# Mutating an antibody against a bacterial plasmid stabilization protein

The starting design is an antibody Fv, with a heavy chain (HC) and a light chain (LC), modelled against a largely helical face of a bacterial plasmid stabilization system protein.

Target: MHNIFYTPQAQKDLADIRDFIEKNDPEIAIKVIETIFFYINNLSLFPHIGKQSNSQLWCREIIEPTFRYRIIYEYDGTHVRVVAIFKYKNM

Starting design: VH: QVQLVQSGPEVKKPGASVKVSCKASGYTFNDHPISWVRQAPGQGLEWLGWIKPVYDKPNYAQKFQGRVTMTTDTSTSTASMELRSLRSDDTAVYYCARQRLIVLDISEIKYTNALDPWGQGTLVTVSS VL: DIQMTQSPVSLSASVGDRVTITCRASQSIGKNLNWYQQKPGRAPKLLIYYASRLHTGGPSRFSGRGSETEFSLTISSLQPEDFATYYCQQLTETTSTFGQGTKLEIK

This is the structural model for those sequences.
């Protein structure tokens, strides 16, 4: 299993997502954050499942499919580092 | 409301196999593992393993390696557990349960896991 | 494998009593410990998660504490509906183990 690290930007993204959603629906905010963590945590077993960036060889992306968040991470063969998390705006 | 509804009771002879099914509703099936737990009459709870539907990837308790197969069908939101080469001490109620990731603190990246809810249970009786 | 040992195995108590049930892990599990309540003929129900967090809808008379290897569940004033069997559980991404259970009976 690989250890997962979060950049300060990724931590801020999670807090911003929670804060934005909970203004209208605190229960949905909880579900969204829990779902995002579930898909990130799967990278500890399957770090290579993300699609590789066209411009950076170690940068990858997975989609959280329920609430449609993009999760950008780096994988160097040893560590997983979550870099950014954001909603796909053209929904 | 989140629900897990299991298949009906089974009576089997030693050496046979049994398949117990578990139909989920009220949540996004792919987003949560399903755990299987059994309870022999008058005894405690014993974990058999879990499966992650999104990847169709099981993880079995060591005791059951080689005898158990867990699968999912995402089109019907159904998890199944098959136990082979049955013995009389496999007589038990078999439960499915949804494994939920619960966030404790976003800034410290803390979470935990728990089983909630559980199916109603399926009695499997193994007797000559 | 992480062994979970509950004590006592059974307990008789009266309505209104304060009861404490303990659970020990064979190695440190941090606070990754859950408590379940099971009534006869019923599936278990989540009661406490993360050693001390009461699950939504659970009665406030239930409390949990502990960390690492030693944990307890306390019922501050027993009610008739609390007579059940209680299980502790360690649950990680890869493994789970239950304690053997503590049966709480009315005296």
């Amino acid at each position: 299993m690989h250890n997962i690290f979060y950049t300060p930007q990724a931590q801020k993204d999670l807090a911003d997502i929670r804060d934005f959603i909970e203004k209208n629906d605190p229960e949905i905010a909880i579900k969204v954050i829990e779902t995002i963590f579930f898909y990130i945590n799967n990278l500890s077993l399957f770090p290579h499942i993300g699609k590789q960036s066209n411009s950076q060889l170690w940068c990858r992306e997975i989609i959280e499919p329920t609430f449609r968040y993009r999760i950008i991470y780096e994988y160097d063969g040893t560590h997983v580092r979550v870099v950014a998390i954001f909603k796909y705006k053209n929904m | 409301q989140v629900q897990l509804v299991q298949s009906g009771p089974e009576v089997k002879k030693p050496g046979a196999s049994v398949k117990v099914s578990c139909k989920a509703s009220g949540y996004t099936f792919n987003d949560h593992p399903i755990s299987w737990v059994r309870q022999a009459p008058g005894q405690g709870l014993e974990w058999l393993g879990w499966i992650k539907p999104v990847y169709d990837k099981p993880n079995y308790a060591q005791k059951f390696q080689g005898r158990v197969t867990m699968t999912t069908d995402t089109s019907t939101s159904t998890a199944s557990m098959e136990l082979r080469s049955l013995r009389s001490d496999d007589t038990a109620v078999y439960y499915c349960a949804r494994q939920r990731l619960i966030v404790l603190d976003i800034s410290e990246i803390k979470y935990t896991n728990a089983l909630d809810p559980w199916g109603q249970g399926t009695l499997v009786t193994v007797s000559s | 494998d992480i062994q979970m040992t509950q004590s006592p195995v059974s307990l008789s108590a009266s309505v209104g009593d304060r009861v404490t049930i303990t659970c020990r892990a064979s190695q440190s599990i941090g606070k990754n410990l859950n408590w379940y309540q099971q009534k006869p003929g019923r599936a278990p129900k989540l009661l406490i998660y993360y050693a001390s967090r009461l699950h939504t809808g659970g009665p406030s008379r239930f409390s949990g504490r502990g960390s690492e290897t030693e944990f307890s569940l306390t019922i501050s004033s027993l009610q008739p509906e609390d007579f059940a069997t209680y299980y502790c559980q360690q649950l990680t991404e890869t493994t789970s183990t239950f304690g053997q259970g503590t049966k709480l009976e009315i005296k």

All structures here are predicted, and every verdict on binding is computed from them, not measured. Numbering runs sequentially along each chain. Antibody residues carry HC or LC, and residues without a prefix belong to the target.

CDR-H3 lies along Ile33, Glu34, Phe37, Phe38 and Asn41, reaching across to Leu14 and Arg18. CDR-H1 and CDR-H2 meet Tyr39, Asn42, Phe46 and Thr66, while CDR-L3 touches Met1 and Asn41. Each round mutates the parent, the best design so far, and is judged against it.

## Round 1

Problem: What do HC Val54 to Trp in CDR-H2 and HC Ile102 to Tyr in CDR-H3 do together?

Solution: They make a far poorer predicted binder, with no reliable placement on the target. The valine packs against Tyr39, while the isoleucine only grazes Glu34. Larger rings may crowd the interface, but neither mutation can be blamed alone.

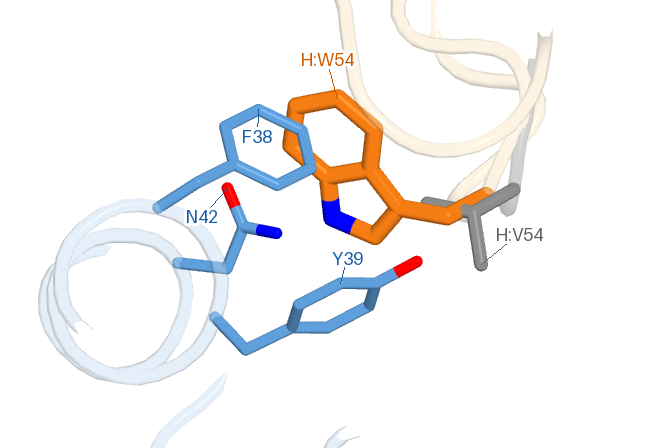
HC Val54 to Trp on the parent's pose near Phe38, Tyr39 and Asn42, with the old side chain gray, the new one orange and target residues blue. In every panel, a dashed line is a polar contact in that particular model; a bond that most other predictions lack is treated as absent in the text.

## Round 2

Problem: How does HC Asn113 to Arg in CDR-H3 fare?

Solution: Predicted binding is far poorer, and no convincing complex emerges. The asparagine has no steady target contact to lose, so contacts do not explain why arginine fails in this parent.

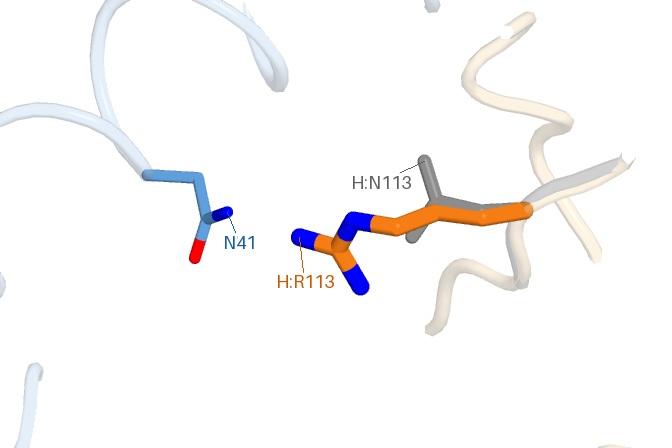
HC Asn113 to Arg on the parent's pose, beside Asn41.

## Round 3

Problem: What follows from HC Leu101 to Asn in CDR-H3?

Solution: The variant is a far poorer predicted binder and cannot be placed with confidence. Leucine rests against Glu34, Phe37 and Phe38, and a polar amide probably suits those two greasy rings badly.

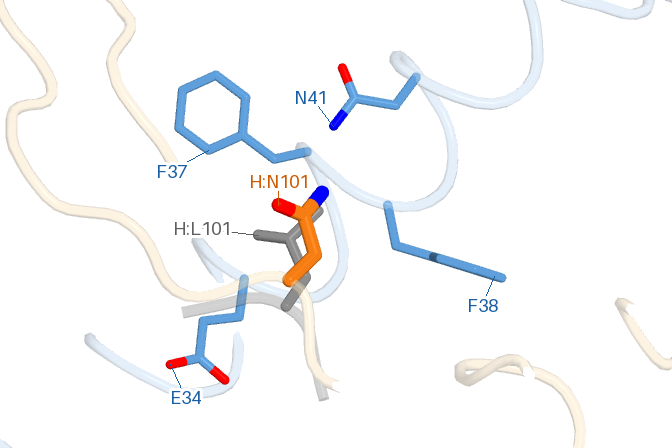
HC Leu101 to Asn among Glu34, Phe37 and Phe38.

## Round 4

Problem: What does HC Asp31 to Gln change in CDR-H1?

Solution: It gives a poorer predicted binder. Aspartate hydrogen-bonds to Tyr39 and Thr66, despite the like charge of nearby Glu64. The longer, neutral glutamine keeps the Thr66 bond but trades the Tyr39 bond for one to Thr35, and HC Val54 also loses Tyr39. That loss may outweigh any relief from repulsion.

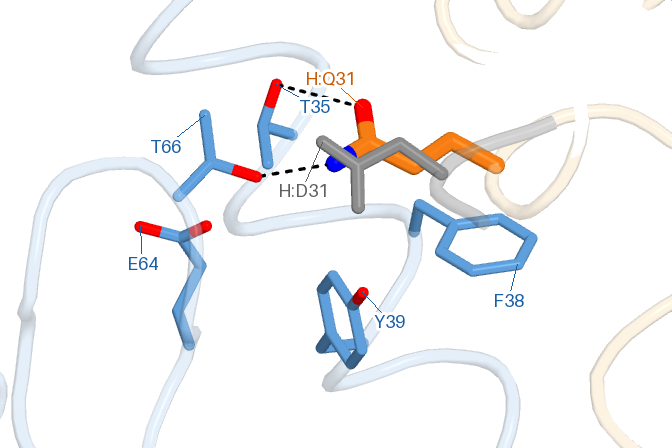
HC Asp31 to Gln with Thr35, Tyr39, Glu64 and Thr66.

## Round 5

Problem: How does CDR-H3 respond to HC Arg100 to Phe?

Solution: The result is a far poorer predicted binder with an uncertain pose. Arginine forms a salt bridge with Glu34 that an uncharged ring cannot replace, and this pairing may help position the loop.

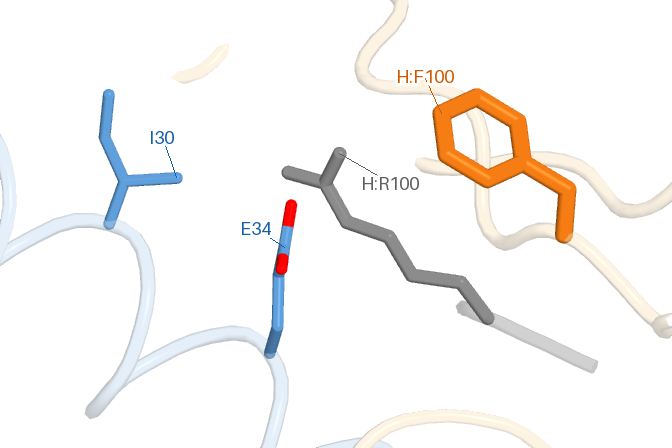
HC Arg100 to Phe near Ile30 and Glu34.

## Round 6

Problem: What comes of HC Tyr55 to His in CDR-H2?

Solution: Predicted binding is about the same, so the parent stays. Histidine still packs against Phe46 and Ile49 but gives up tyrosine's packing and hydrogen bond with Asn42, suggesting that this bond is dispensable.

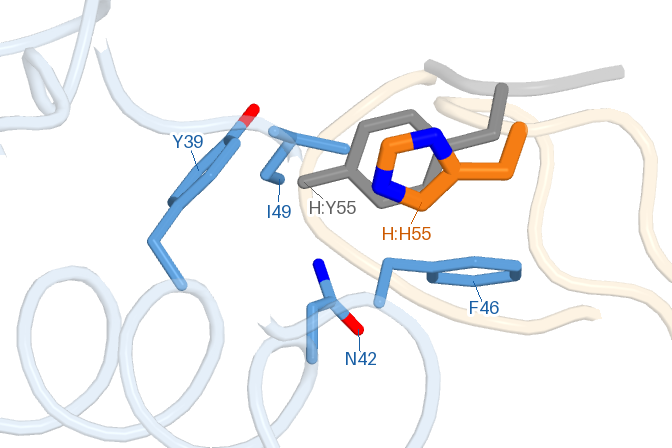
HC Tyr55 to His beside Asn42, Phe46 and Ile49.

## Round 7

Problem: What is the effect of HC Pro33 to Leu in CDR-H1?

Solution: This is a better predicted binder and becomes the parent. Both residues contact Phe38, but leucine's larger hydrophobic side chain may cover the ring more fully. The gain comes despite lost packing between HC Thr28 and Thr66, and between LC Glu93 and Asn41.

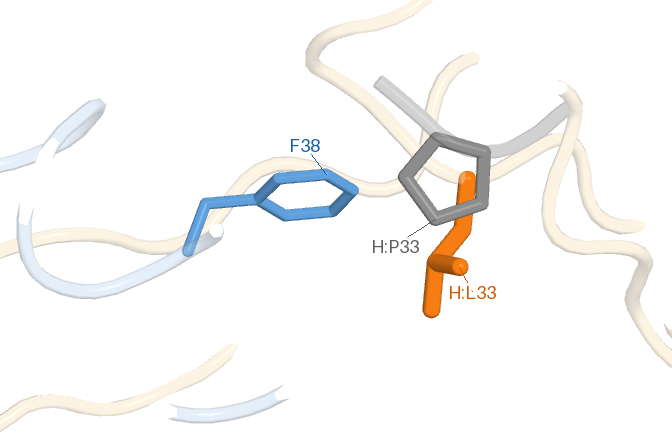
HC Pro33 to Leu next to Phe38.

## Round 8

Problem: How does HC Leu101 to Val in CDR-H3 compare?

Solution: Valine makes a poorer predicted binder. In this parent leucine contacts Glu34 and Phe37, whereas valine meets only Phe38. Alongside the asparagine result, this suggests that the position needs reach as well as hydrophobicity.

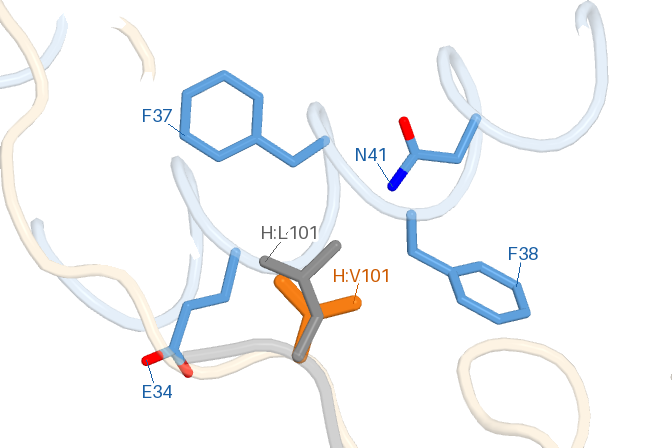
HC Leu101 to Val with Glu34, Phe37 and Phe38.

## Round 9

Problem: Where does HC Tyr55 to Leu in CDR-H2 lead?

Solution: It yields a better predicted binder, which is carried forward. Leucine keeps the packing against Asn42 and Phe46 and loses Ile49. A compact nonpolar side chain may settle more easily here, though the contacts alone do not explain the gain.

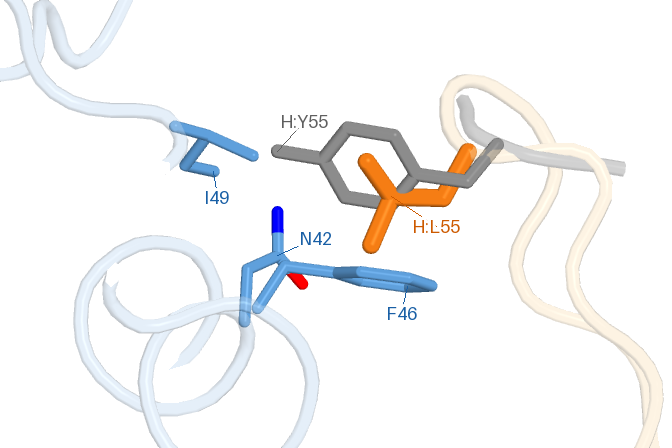
HC Tyr55 to Leu near Asn42, Phe46 and Ile49.

## Round 10

Problem: What happens with HC Trp50 to Leu in CDR-H2 plus HC Val103 to Tyr in CDR-H3?

Solution: The pair produces a far poorer predicted binder. Leucine loses tryptophan's faint contact with Met1 and Leu45. Tyrosine keeps valine's contacts with Ile33, Glu34 and Phe37, adding Ile30 and a hydrogen bond to Arg18. Extra contacts need not mean a better fit, and either mutation could be responsible.

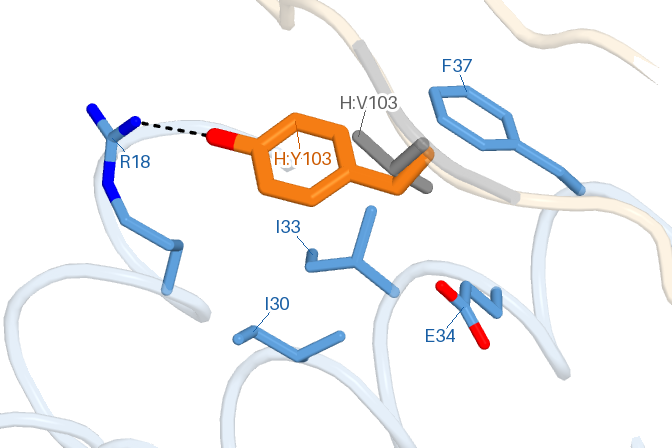
HC Val103 to Tyr among Arg18, Ile30, Ile33, Glu34 and Phe37.

## Round 11

Problem: What about HC Val103 to Lys with HC Tyr111 to Phe, both in CDR-H3?

Solution: Predicted binding is far poorer, with no dependable pose. Lysine brings a charge to valine's place against Ile33 and Phe37, while phenylalanine lacks tyrosine's hydroxyl for bonding to Asn41. Burying that charge is a plausible cost, but this round does not separate the two.

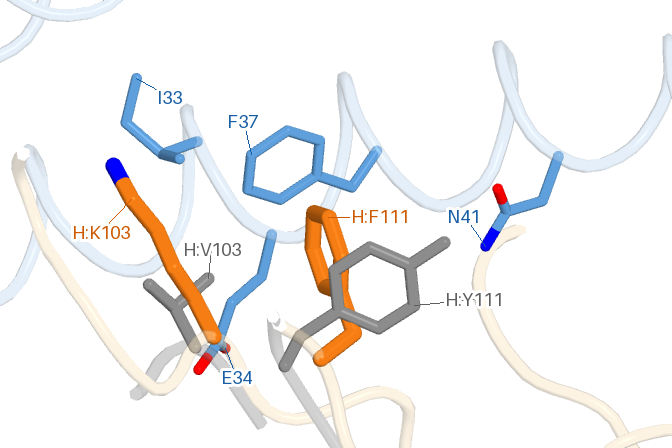
HC Val103 to Lys and HC Tyr111 to Phe on the parent's pose, with Ile33, Glu34, Phe37 and Asn41.

## Round 12

Problem: How does HC Ile106 to Met in CDR-H3 turn out?

Solution: It is a far poorer predicted binder. Both side chains contact Leu14, Arg18 and Ile33, so the contacts leave the drop unexplained. Perhaps branched isoleucine fits more snugly than flexible methionine.

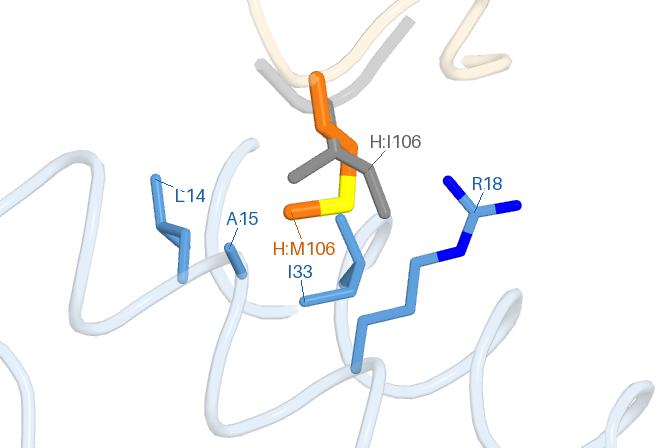
HC Ile106 to Met beside Leu14, Arg18 and Ile33.

## Round 13

Problem: What does HC Tyr111 to Trp do in CDR-H3?

Solution: The prediction is essentially unchanged, and tyrosine stays. Tryptophan preserves the packing against Phe37 and Asn41 without the hydrogen bond to Asn41, so aromatic packing may be what counts.

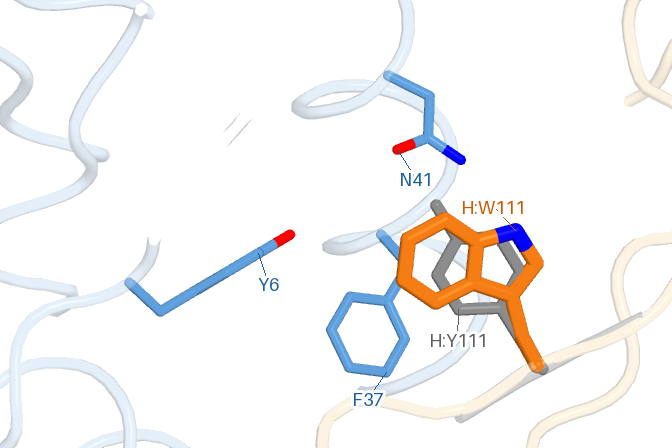
HC Tyr111 to Trp near Tyr6, Phe37 and Asn41.

## Round 14

Problem: How do HC Thr28 to Leu and HC Asp31 to Phe affect CDR-H1 together?

Solution: They give a far poorer predicted binder whose placement is unclear. Threonine only brushes Thr66, but aspartate makes hydrogen bonds to Tyr39 and Thr66 that a phenylalanine side chain cannot. Their loss is a likely contributor, although neither mutation is tested alone.

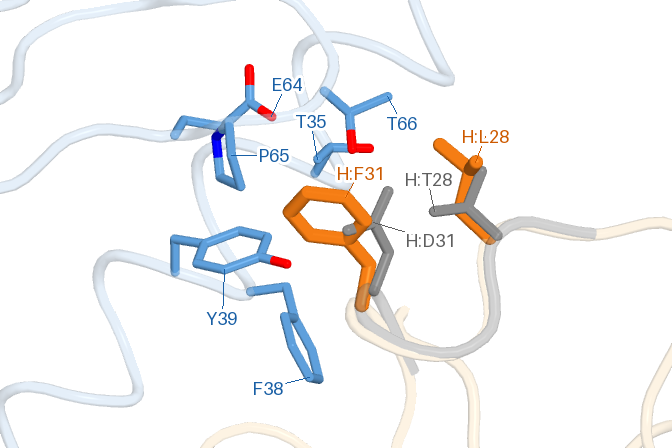
HC Thr28 to Leu and HC Asp31 to Phe on the parent's pose, near Tyr39, Glu64 and Thr66.

## Round 15

Problem: What results from HC Asp31 to Thr in CDR-H1?

Solution: Threonine makes a far poorer predicted binder. It packs against Thr35, Phe38 and Tyr39 but bonds to neither Tyr39 nor Thr66. Backbone hydrogen bonds linking HC Asn30 to Tyr39 and HC Val103 to Glu34 also vanish, suggesting that aspartate steadies the wider interface.

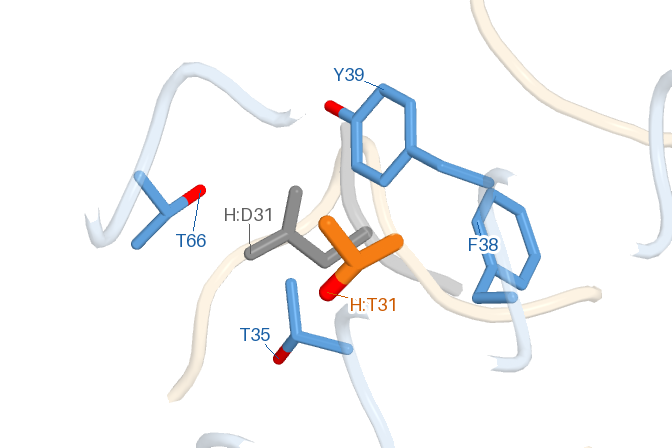
HC Asp31 to Thr with Thr35, Phe38, Tyr39 and Thr66.

## Round 16

Problem: How does LC Thr94 to Ile in CDR-L3 fare?

Solution: Predicted binding holds about level, and the parent is kept. Either side chain rests against Met1, where extra hydrophobicity seems to add little.

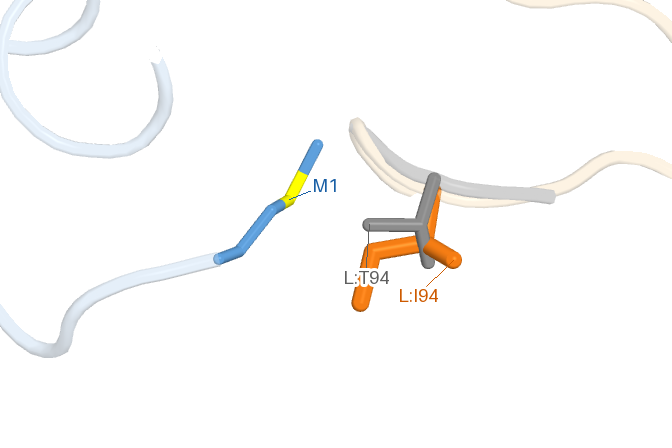
LC Thr94 to Ile beside Met1.

## Round 17

Problem: What follows from HC Thr28 to Asn in CDR-H1?

Solution: The variant is a comparable predicted binder and is not adopted. Both residues merely skim Thr66, as might be expected at the rim of an interface.

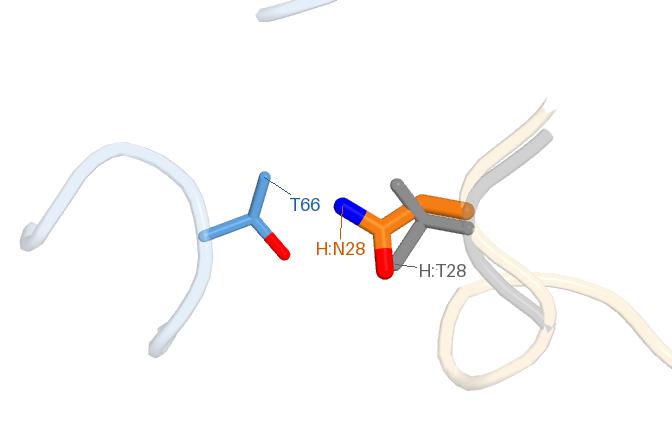
HC Thr28 to Asn near Thr66.

## Round 18

Problem: What do HC Lys52 to Leu in CDR-H2 and HC Asn113 to Arg in CDR-H3 do together?

Solution: They make a better predicted binder, and both are kept. Lysine hydrogen-bonds to Asn42 and contacts Leu45, whereas leucine nestles against Phe38, Asn42 and Phe46. Arginine adds a hydrogen bond to Asn41 where asparagine has no steady contact. LC Glu93 also gains a bond to Ser44 and takes over Met1 from LC Thr94.

The same arginine fares badly alone in round 2, so its effect appears to depend on its surroundings. Leucine plausibly suits the two aromatic rings, but the parent has also changed since then, and neither mutation earns sole credit.

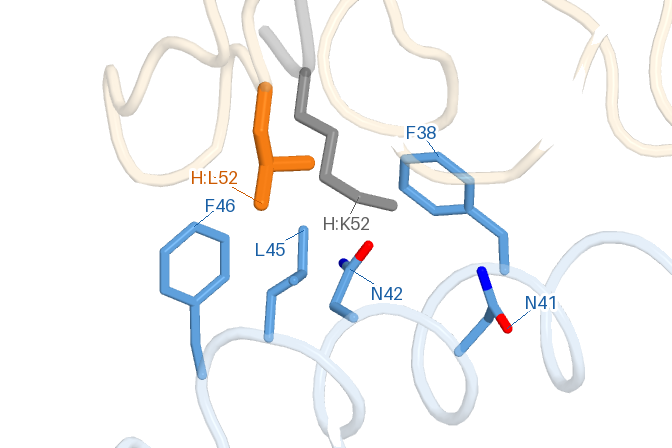
HC Lys52 to Leu among Phe38, Asn42, Leu45 and Phe46.

## The final design

The best design carries HC Pro33 to Leu, HC Lys52 to Leu, HC Tyr55 to Leu and HC Asn113 to Arg. It is a far better predicted binder than the start, with a confidently modelled interface.

Final design: VH: QVQLVQSGPEVKKPGASVKVSCKASGYTFNDHLISWVRQAPGQGLEWLGWILPVLDKPNYAQKFQGRVTMTTDTSTSTASMELRSLRSDDTAVYYCARQRLIVLDISEIKYTRALDPWGQGTLVTVSS VL: DIQMTQSPVSLSASVGDRVTITCRASQSIGKNLNWYQQKPGRAPKLLIYYASRLHTGGPSRFSGRGSETEFSLTISSLQPEDFATYYCQQLTETTSTFGQGTKLEIK

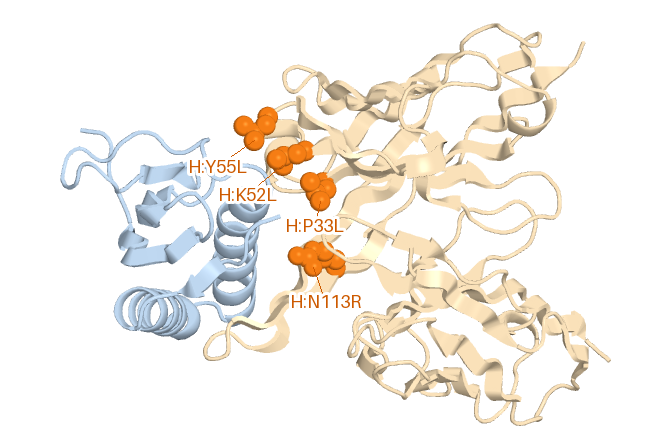
The whole final complex, with the target pale blue, the binder pale orange and side chains that differ from the start as orange spheres.

## What this target wants from a binder

The predictions favor medium-sized hydrophobic side chains over the target's aromatic surface, with HC Leu33, HC Leu52 and HC Leu55 covering Phe38, Phe46 and Ile49. In CDR-H3 they favor keeping HC Leu101, HC Val103 and HC Ile106 along the patch formed by Phe37, Ile33 and Leu14, with tyrosine or tryptophan at HC position 111.

Among polar contacts, HC Asp31, bonded to Tyr39 and Thr66, outperforms every replacement tried. HC Arg113 reaches Asn41, but is supported only alongside the three new leucines. HC Arg100 is preferred over phenylalanine in the starting design, although its salt bridge is not among the final contacts.

The predictions argue against shortening HC Leu101 or making it polar, putting methionine at HC position 106, and trading the hydrogen bonds of HC Asp31 for packing. Large rings at HC positions 54 and 103, and a charge at the latter, also look risky, though that evidence comes only from paired mutations.